Shaping a nanobody against a DUF507 protein

Our target is a DUF507 domain-containing protein from an Acidobacteriota bacterium, possibly just one domain of it. The site is a pair of helices and the loop between them, where methionines and other greasy side chains lie beside a cluster of lysines.

The target sequence is: MRLTSDEIEFLSRKIVKTLVAEGKLEVDSQPRVMGDIMKVITDEMSVEDRLNEEVRAVLMQHAAEMERSNMSYTDMFKMLKKKMAKEKGIIL

The starting nanobody is: QVQLQESGGGLVQAGGSLRLSCAASGGTSGIDIMAWFRQAPGKAREFAAGIYVEDNDTDYEDSVKGRFTISRDNAKNTMYLQMNSLKPEDTAVYYCAAIELHQDSSGRFTLKDLYWGKGTQVTVSS

This is the structural model for those sequences.
């Protein structure tokens, strides 16, 4: 599931307001911390997209071999993605 | 070159069991994933079960979960598929597959090789 920019901003604002209300964040730090949270969420959401593109690239390089074997693209994509995520330390 | 040899196929009554073996030989140290695929007449070769060599994690196709168990004997470079509660729908040629990935110095992956066995027939009669 992908989050929009508006959804990321909303979540980040809610997190910062909660931290201020709990006394864990100074009010003057809200804009900076909100920006930091938004960046972390955006970066995490893009990790799986980059992984998906790399898996697709691997499969495209061997498309003729997959067709010759009459092999399911979906099954191969899933297996390669899981193996590559393990090697990169990405939690799926 | 990796070579894969399946064994253990045959004719069995519905509800019965079979154990397939896949012996891997040759340059096997680079294999990342081993898997069983099956091909019913007139159909595509489809995934049944897979095992990740590094950590022995497994995946199963939904229709075989709970009935099939994939395992591996690391010392023998042999993969097994224990098939229980067999159904006529399980009738197919079962192929052992081995997948080798290459990761370059920048961390990018390519599919180095995909190896197939010759297949073993499993026939489940009603």
């Amino acid at each position: 599931m992908r989050l929009t920019s508006d959804e990321i901003e909303f979540l980040s604002r809610k997190i910062v307001k909660t931290l201020v209300a709990e006394g864990k964040l100074e009010v003057d730090s809200q804009p900076r911390v909100m920006g930091d949270i938004m960046k972390v969420i955006t970066d995490e959401m893009s990790v799986e997209d980059r992984l998906n593109e790399e898996v697709r690239a691997v499969l495209m390089q061997h498309a003729a071999e997959m067709e010759r074997s009459n092999m399911s693209y979906t099954d191969m994509f899933k297996m390669l993605k899981k193996k590559m995520a393990k090697e990169k330390g990405i939690i799926l | 070159q990796v070579q894969l040899q399946e064994s253990g196929g045959g004719l069995v009554q519905a509800g019965g069991s079979l154990r397939l073996s896949c012996a891997a030989s040759g340059g096997t140290s680079g294999i990342d994933i081993m898997a069983w695929f099956r091909q019913a007449p007139g159909k595509a070769r489809e995934f049944a079960a897979g095992i990740y060599v590094e950590d022995n994690d497994t995946d199963y196709e939904d229709s075989v979960k709970g009935r099939f168990t994939i395992s591996r004997d690391n010392a023998k470079n042999t993969m097994y598929l224990q098939m229980n509660s067999l159904k006529p729908e399980d009738t197919a040629v079962y192929y052992c597959a081995a997948i080798e990935l290459h990761q370059d110095s920048s961390g990018r992956f390519t599919l180095k090789d995909l190896y197939w066995g010759k297949g073993t027939q499993v026939t489940v009669s009603s």

Residues are numbered sequentially along each chain, with no antibody numbering scheme. All structures and binding outcomes here are predictions, with no measurements behind them. Every mutation is in the binder, and each design is compared with the parent sequence, the best so far.

We begin with Y52W/G107N/F109Y/L114R. In CDR2, Tyr52 lies against the target's Met79, Lys82, Lys83 and Lys86. In CDR3, Gly107 makes a backbone hydrogen bond to target Lys88, Phe109 contacts target Glu54, Met84, Glu87 and Lys88, and Leu114 meets target Glu65, Met71 and Met76. With these mutations in place, the binder is predicted to underperform the parent sequence. No reliable pose emerges, and we cannot single out a cause.

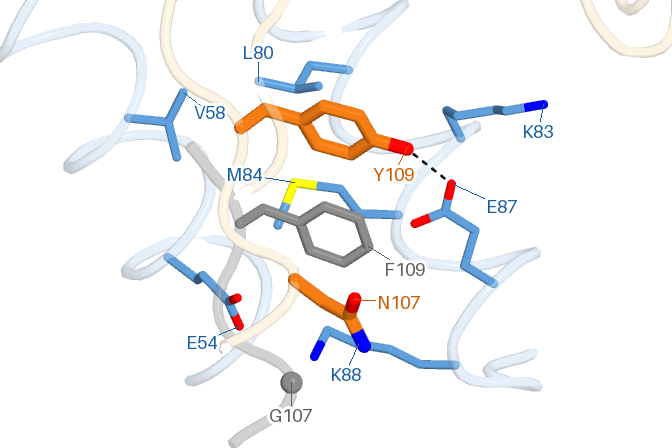
F109Y and G107N near target Glu54, Met84, Glu87 and Lys88, with old side chains gray, new ones orange and target residues blue. The close-ups each come from a single predicted structure, whose polar contacts are dashed; only those that persist from model to model count as bonds in the text.

Y52F alone removes the hydroxyl from the ring beside target Met79 and the three lysines. Were the binder to take it on, the expected result would be weaker binding. The pose becomes uncertain, so the contacts cannot tell us why.

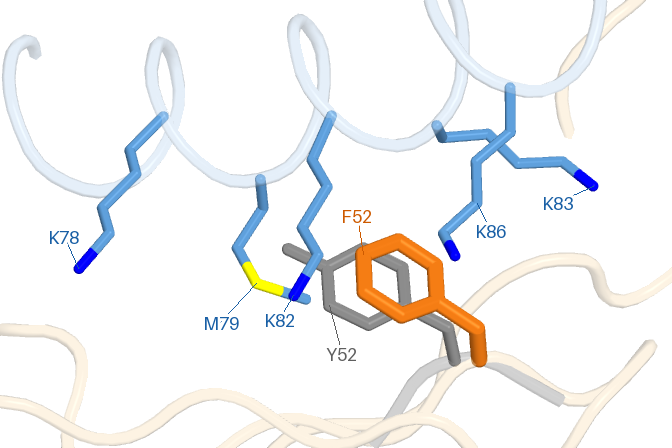
Y52F beside target Met79, Lys82, Lys83 and Lys86.

Y52W/D59F/G107A/F109Y revisits three of those positions and replaces Asp59, which forms a salt bridge with target Lys82. Carrying these, the nanobody is probably a weaker binder than the parent sequence. Its placement is unclear, and either added bulk or the lost charge could contribute.

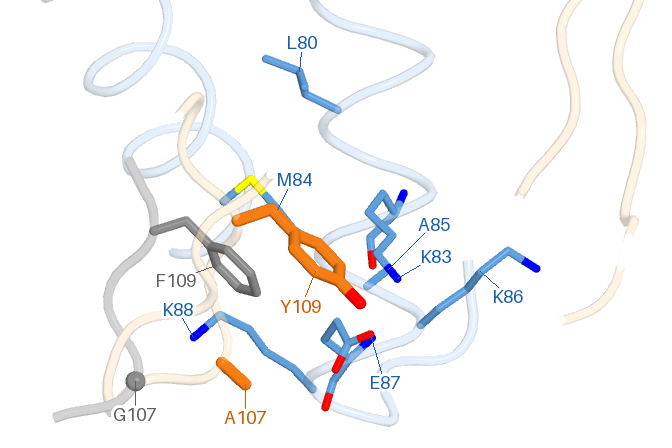
F109Y and G107A near target Met84, Glu87 and Lys88, with the variant laid onto the earlier pose.

R108L changes a CDR3 arginine that only grazes target Glu54. When it is introduced, predicted binding holds about steady. Leucine now rests against that glutamate, apparently to little benefit, and we keep the parent sequence.

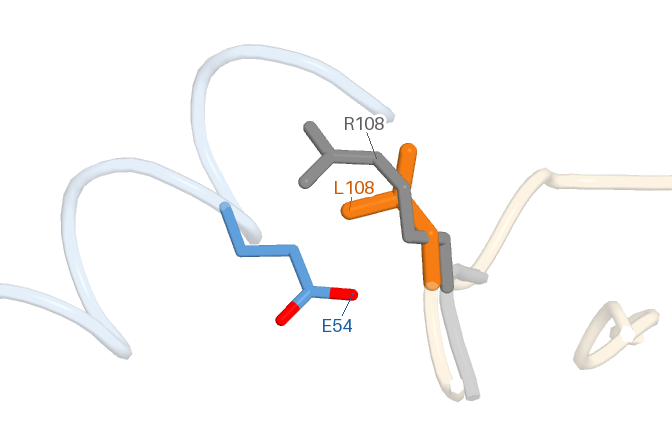
R108L beside target Glu54.

F109I replaces the ring lying against target Met84, Glu87 and Lys88. With F109I in place, the binder is computed to fall short of the parent sequence. No dependable pose is found. Perhaps a short, branched side chain cannot cover the surface that a flat ring does.

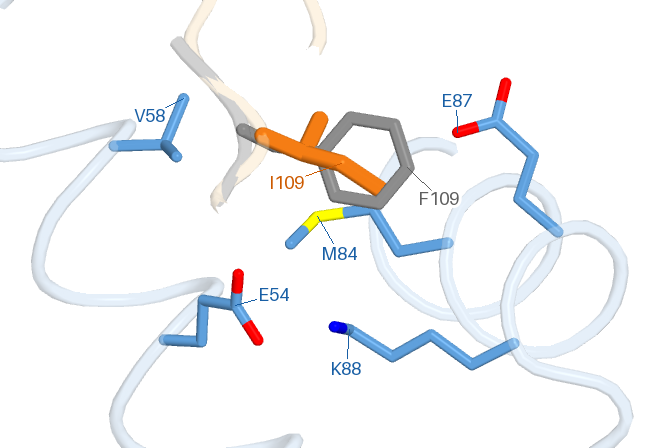
F109I among target Glu54, Met84, Glu87 and Lys88.

Next is A35S/Y52L/E54D/L101Y. Ala35 brushes target Met79, Tyr52 sits among the lysines, the binder's Glu54 pairs with target Lys83, and Leu101 contacts target Leu80 and Lys83. Were the binder to adopt all four, we would predict a loss of binding. The model cannot place it convincingly, and the cause stays unresolved.

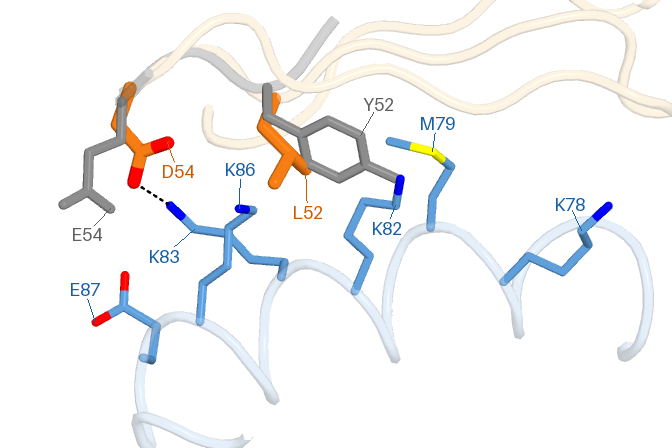
Y52L and E54D near target Met79, Lys82, Lys83 and Lys86.

Y52L/L101V/D104G/K112F changes that same tyrosine and leucine, plus two CDR3 residues, Asp104 and Lys112, that have no steady target contact. Carrying this set, the nanobody is probably a stronger binder, and it becomes the parent sequence. Leu52 keeps the tyrosine's partners, Val101 retains only target Lys83, and Gly104 stays clear. Phe112 settles against target Val58, Leu59, His62, Met76 and Leu80, with a backbone hydrogen bond to His62. Nearby, the binder's Asp59 switches from target Lys82 to Lys78. Covering the greasy patch is a plausible source of the gain, though four mutations arrive together.

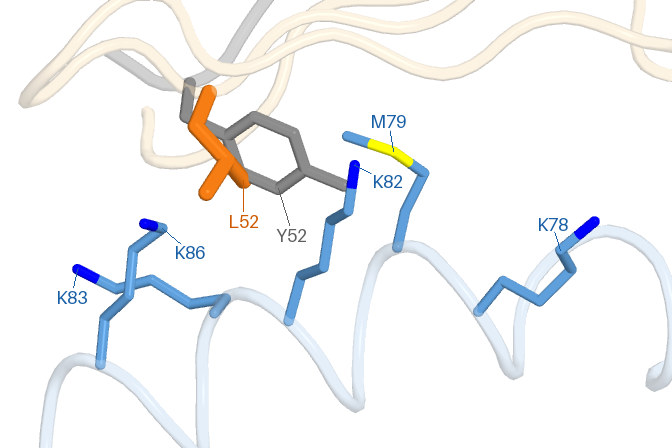
Y52L beside target Met79, Lys82, Lys83 and Lys86.

Now consider G50Y/L52W/E54Y/I99L. Gly50 skims target Met79, Leu52 lies against it, the binder's Glu54 pairs with target Lys83, and Ile99 touches target Met76. When these are introduced, predicted binding declines sharply, with no credible pose. Three new rings may crowd CDR2, and a salt bridge partner is also gone.

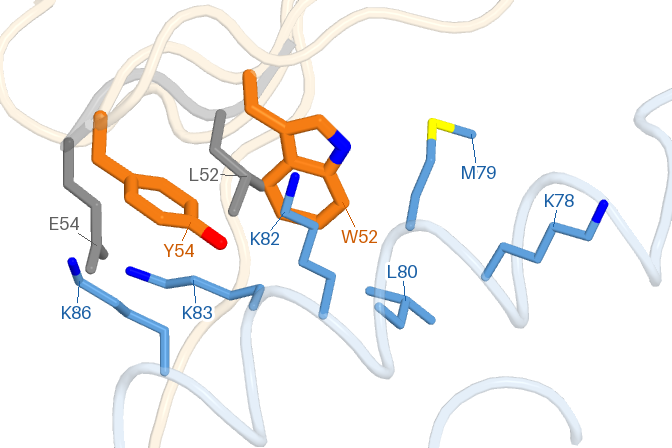
L52W and E54Y near target Met79, Lys82, Lys83 and Lys86.

E54D/V101L/Q103R/F112K alters two binder residues touching target Lys83, a glutamine grazing target Glu87, and the ring on the greasy patch. With these in place, the binder is expected to trail the parent sequence. Asp54 keeps its salt bridge, Leu101 shifts to target Leu80, and Arg103 pairs with target Glu87 but approaches the like charge of Lys83. Lys112 makes no steady contact, so the vacated patch is a reasonable suspect.

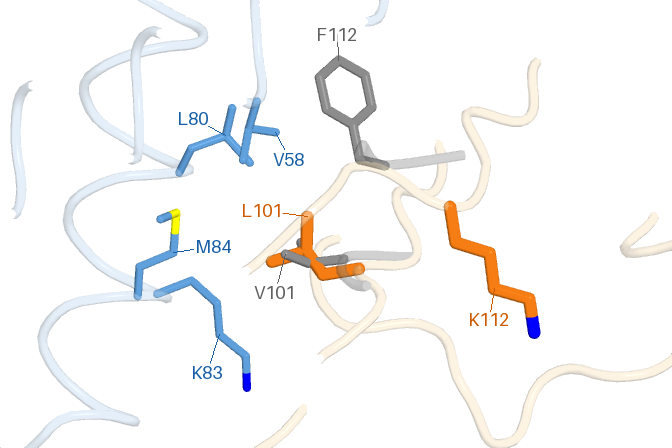
F112K and V101L near target Val58, Leu80, Lys83 and Met84, with the old binder laid onto the new pose.

In L52I/D55E/D59E/L111Y, we change the leucine by target Met79, the aspartates paired with target Lys86 and Lys78, and Leu111 on target His62. Were the binder to take these on, modelled binding would weaken. The pose is unreliable, so evidently preserving the charges does not guarantee a fit.

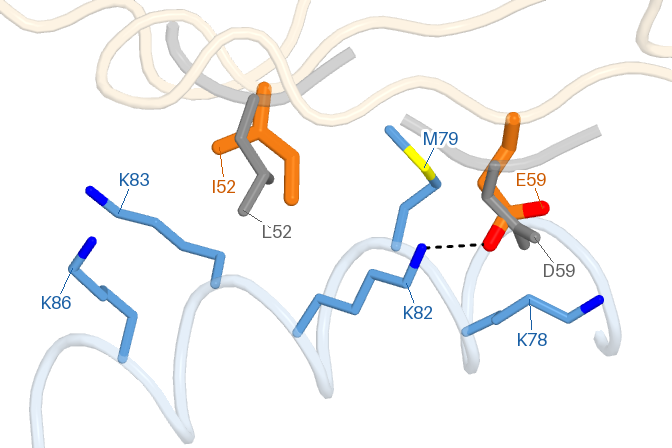
L52I and D59E near target Lys78, Met79, Lys82 and Lys86.

F112M swaps the ring on the greasy patch for a flexible nonpolar chain. Carrying it, the nanobody probably binds about as well as the parent sequence, which we retain. Methionine keeps target Val58, His62 and Leu80 and the backbone hydrogen bond, suggesting that an aromatic ring is not essential.

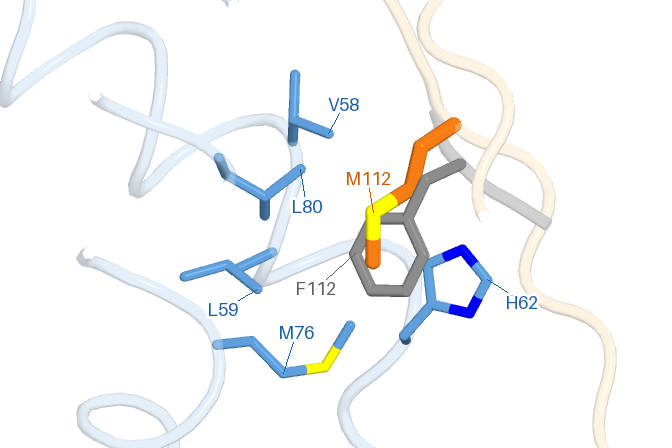
F112M among target Val58, Leu59, His62, Met76 and Leu80.

D32Q changes a CDR1 aspartate that lies against target Lys83 and forms a salt bridge with it. When it is introduced, computed binding drops steeply and no trustworthy pose remains. Glutamine can hydrogen bond but has no charge, so the ion pair likely helps anchor the binder.

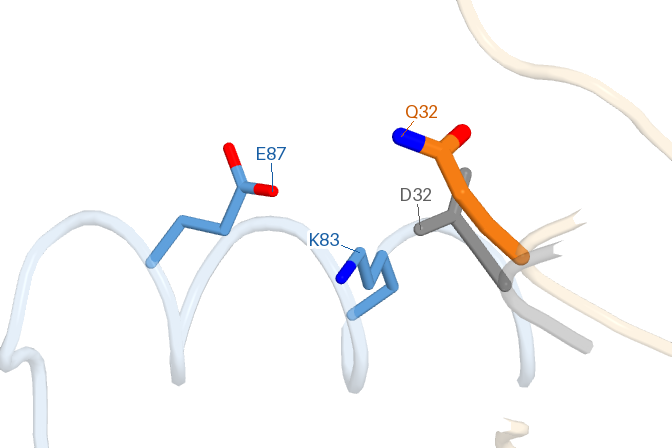
D32Q near target Lys83 and Glu87.

L111R replaces the leucine resting on target His62. With L111R in place, the binder is predicted to roughly match the parent sequence, which stays. Arginine only brushes target Val58, Gln61 and His62, so the leucine's packing seems to contribute little.

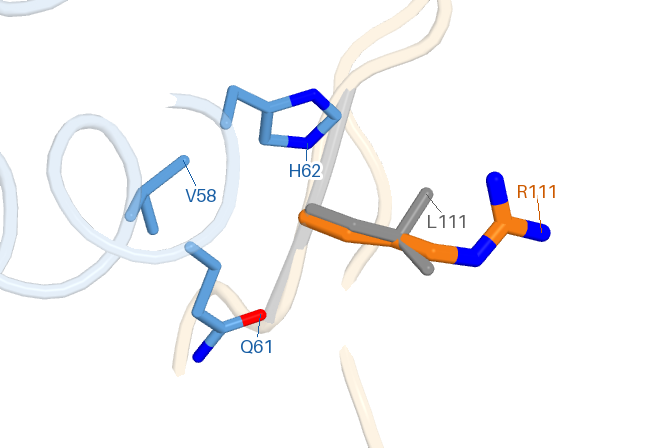
L111R near target Val58, Gln61 and His62.

F112E puts an acid where the ring meets target Val58, Leu59, His62, Met76 and Leu80. Were the binder to take on F112E, the predicted result would be a loss of binding. Like lysine, glutamate finds no steady contact, although the binder's Val101 and Leu111 now reach target Leu80. Burying a charge here is presumably too costly, and this single mutation supports a real role for Phe112.

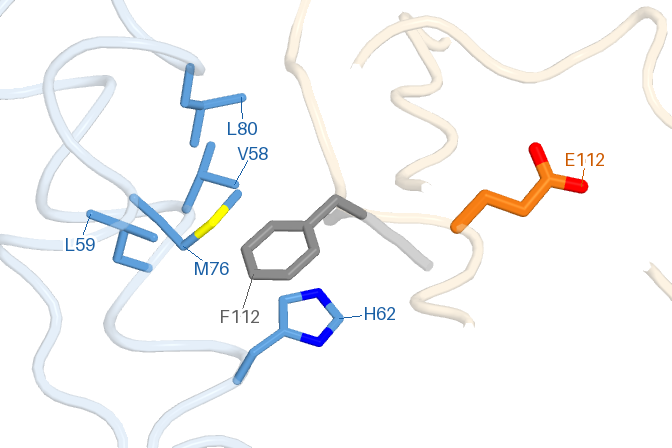
F112E near target Val58, Leu59, His62, Met76 and Leu80.

F109Y, now alone, adds a hydroxyl to the ring touching target Glu54, Met84, Glu87 and Lys88. Carrying it, the nanobody is probably a weaker binder than the parent sequence. Tyrosine keeps Met84 and Glu87 but loses Lys88 and Glu54, including the backbone hydrogen bond to the latter. Together with isoleucine, this suggests a spot closely fitted to phenylalanine.

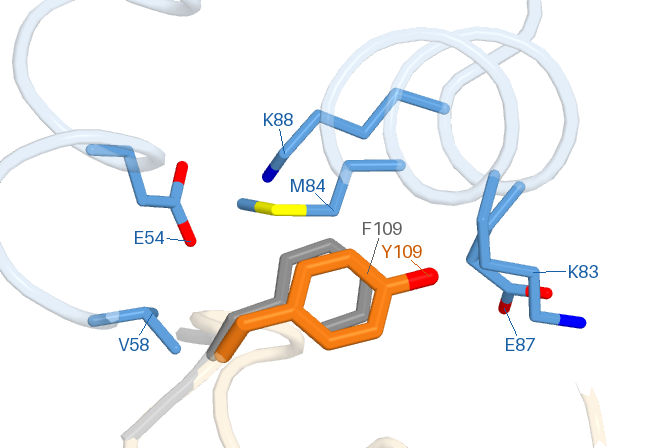
F109Y among target Glu54, Met84, Glu87 and Lys88.

G50K/E54T/D57L/F112N changes the glycine near target Met79, the acid paired with target Lys83, the acid bridging target Lys82 and Lys86, and the ring on the greasy patch. When these enter the parent sequence, predicted binding falls a long way, without a convincing pose. Lost acids, an added positive charge near lysines and a polar residue at 112 could each contribute.

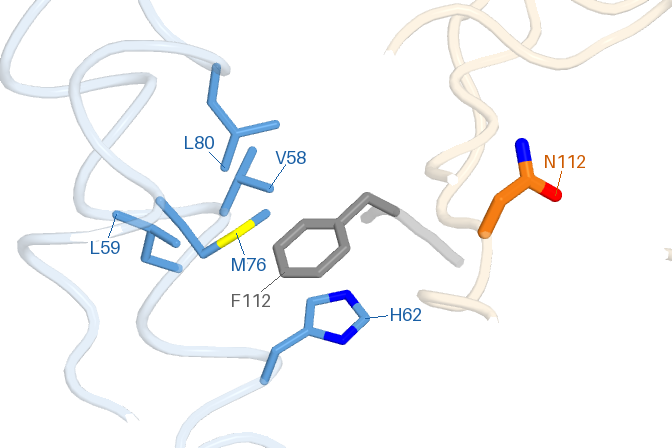
F112N near target Val58, His62, Met76 and Leu80, with the variant laid onto the earlier pose.

L111P returns to the leucine on target His62. With L111P in place, the binder is predicted to outperform the parent sequence, and takes over that role. Proline contacts target Gln61 as well as His62, while the binder's Thr110 loses a backbone hydrogen bond to Gln61. Since arginine made little difference, the gain may come from proline stiffening the loop beside Phe112.

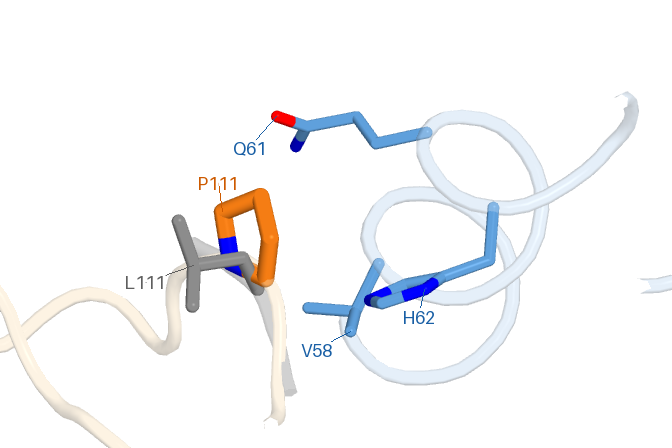
L111P near target Val58, Gln61 and His62.

L114A shortens a CDR3 leucine that by now only skims target Glu65 and Met71. Were the binder to take on L114A, the expected result would be a large improvement in binding, and so this becomes the parent sequence. Ala114 and the framework's Phe37 both meet target Tyr73, and framework Phe47 reaches target Met76. The smaller side chain seems to make room for the tyrosine, outweighing some lost packing on the target's lysines and a like-charge approach of binder Glu46 to target Asp75.

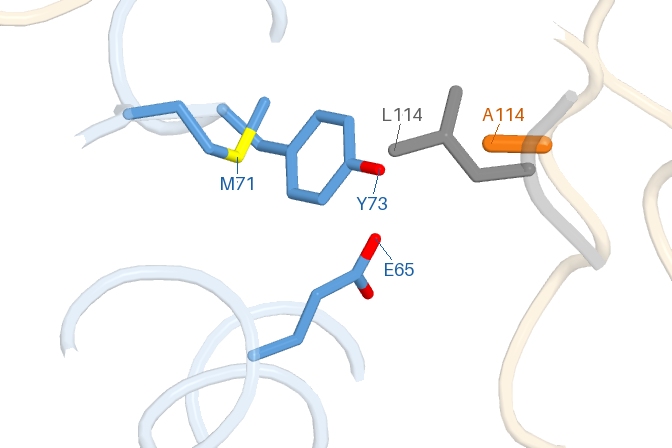
L114A near target Glu65, Met71 and Tyr73.

Then comes E54R/D59G/P111I/F112W. The binder's Glu54 pairs with target Lys83, Asp59 lies on target Lys78 and Met79, Pro111 touches target Gln61 and His62, and Phe112 covers the patch, now including Tyr73. Carrying these, the nanobody is probably a far weaker binder than the parent sequence. No firm pose emerges. Reversing a charge beside Lys83 could be responsible, but so could the other mutations.

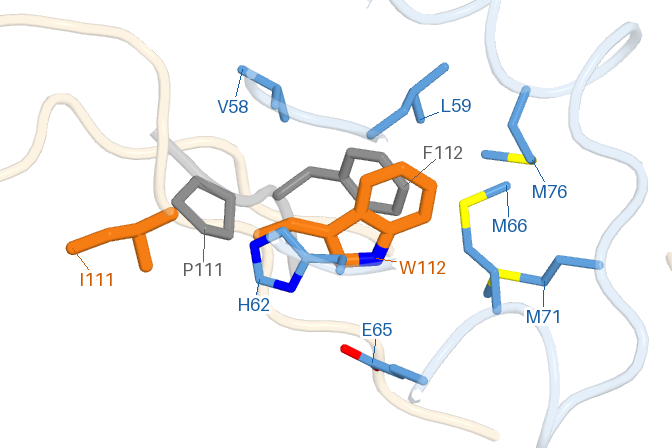
F112W and P111I near target Val58, Leu59, His62 and Met76.

The best design therefore carries Y52L/L101V/D104G/L111P/K112F/L114A. It has a confidently modelled interface and is predicted to bind far better than the start.

Its sequence is: QVQLQESGGGLVQAGGSLRLSCAASGGTSGIDIMAWFRQAPGKAREFAAGILVEDNDTDYEDSVKGRFTISRDNAKNTMYLQMNSLKPEDTAVYYCAAIEVHQGSSGRFTPFDAYWGKGTQVTVSS

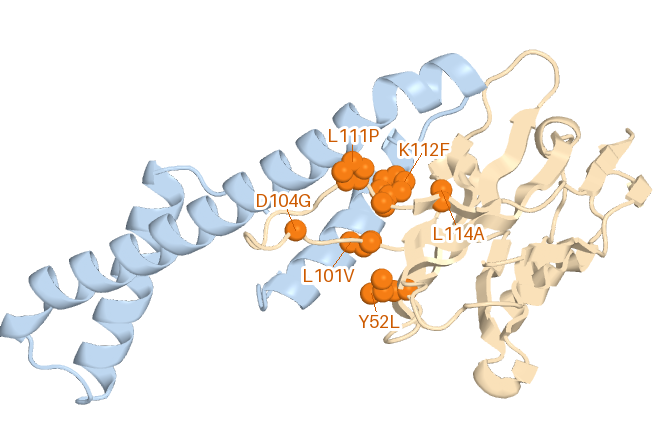
The final complex, with the target pale blue, the binder pale orange and side chains that differ from the start as orange spheres.

So what does this target want? The predictions favor acids facing its lysines, most clearly Asp32 against target Lys83. The binder's Glu54, Asp55 and Asp57 also form salt bridges, though none is tested alone. They favor phenylalanine at 109 against target Met84, and phenylalanine or methionine at 112 on the patch around target Val58 and Leu80. They favor proline at 111 and a small alanine at 114, where target Tyr73 joins Met71 against the binder's framework aromatics. Leucine serves at 52, although its own contribution is not isolated. The predictions argue against neutralizing Asp32, putting a charge at 112, or replacing Phe109 with isoleucine or tyrosine, and, less certainly, against adding bulky rings to CDR2.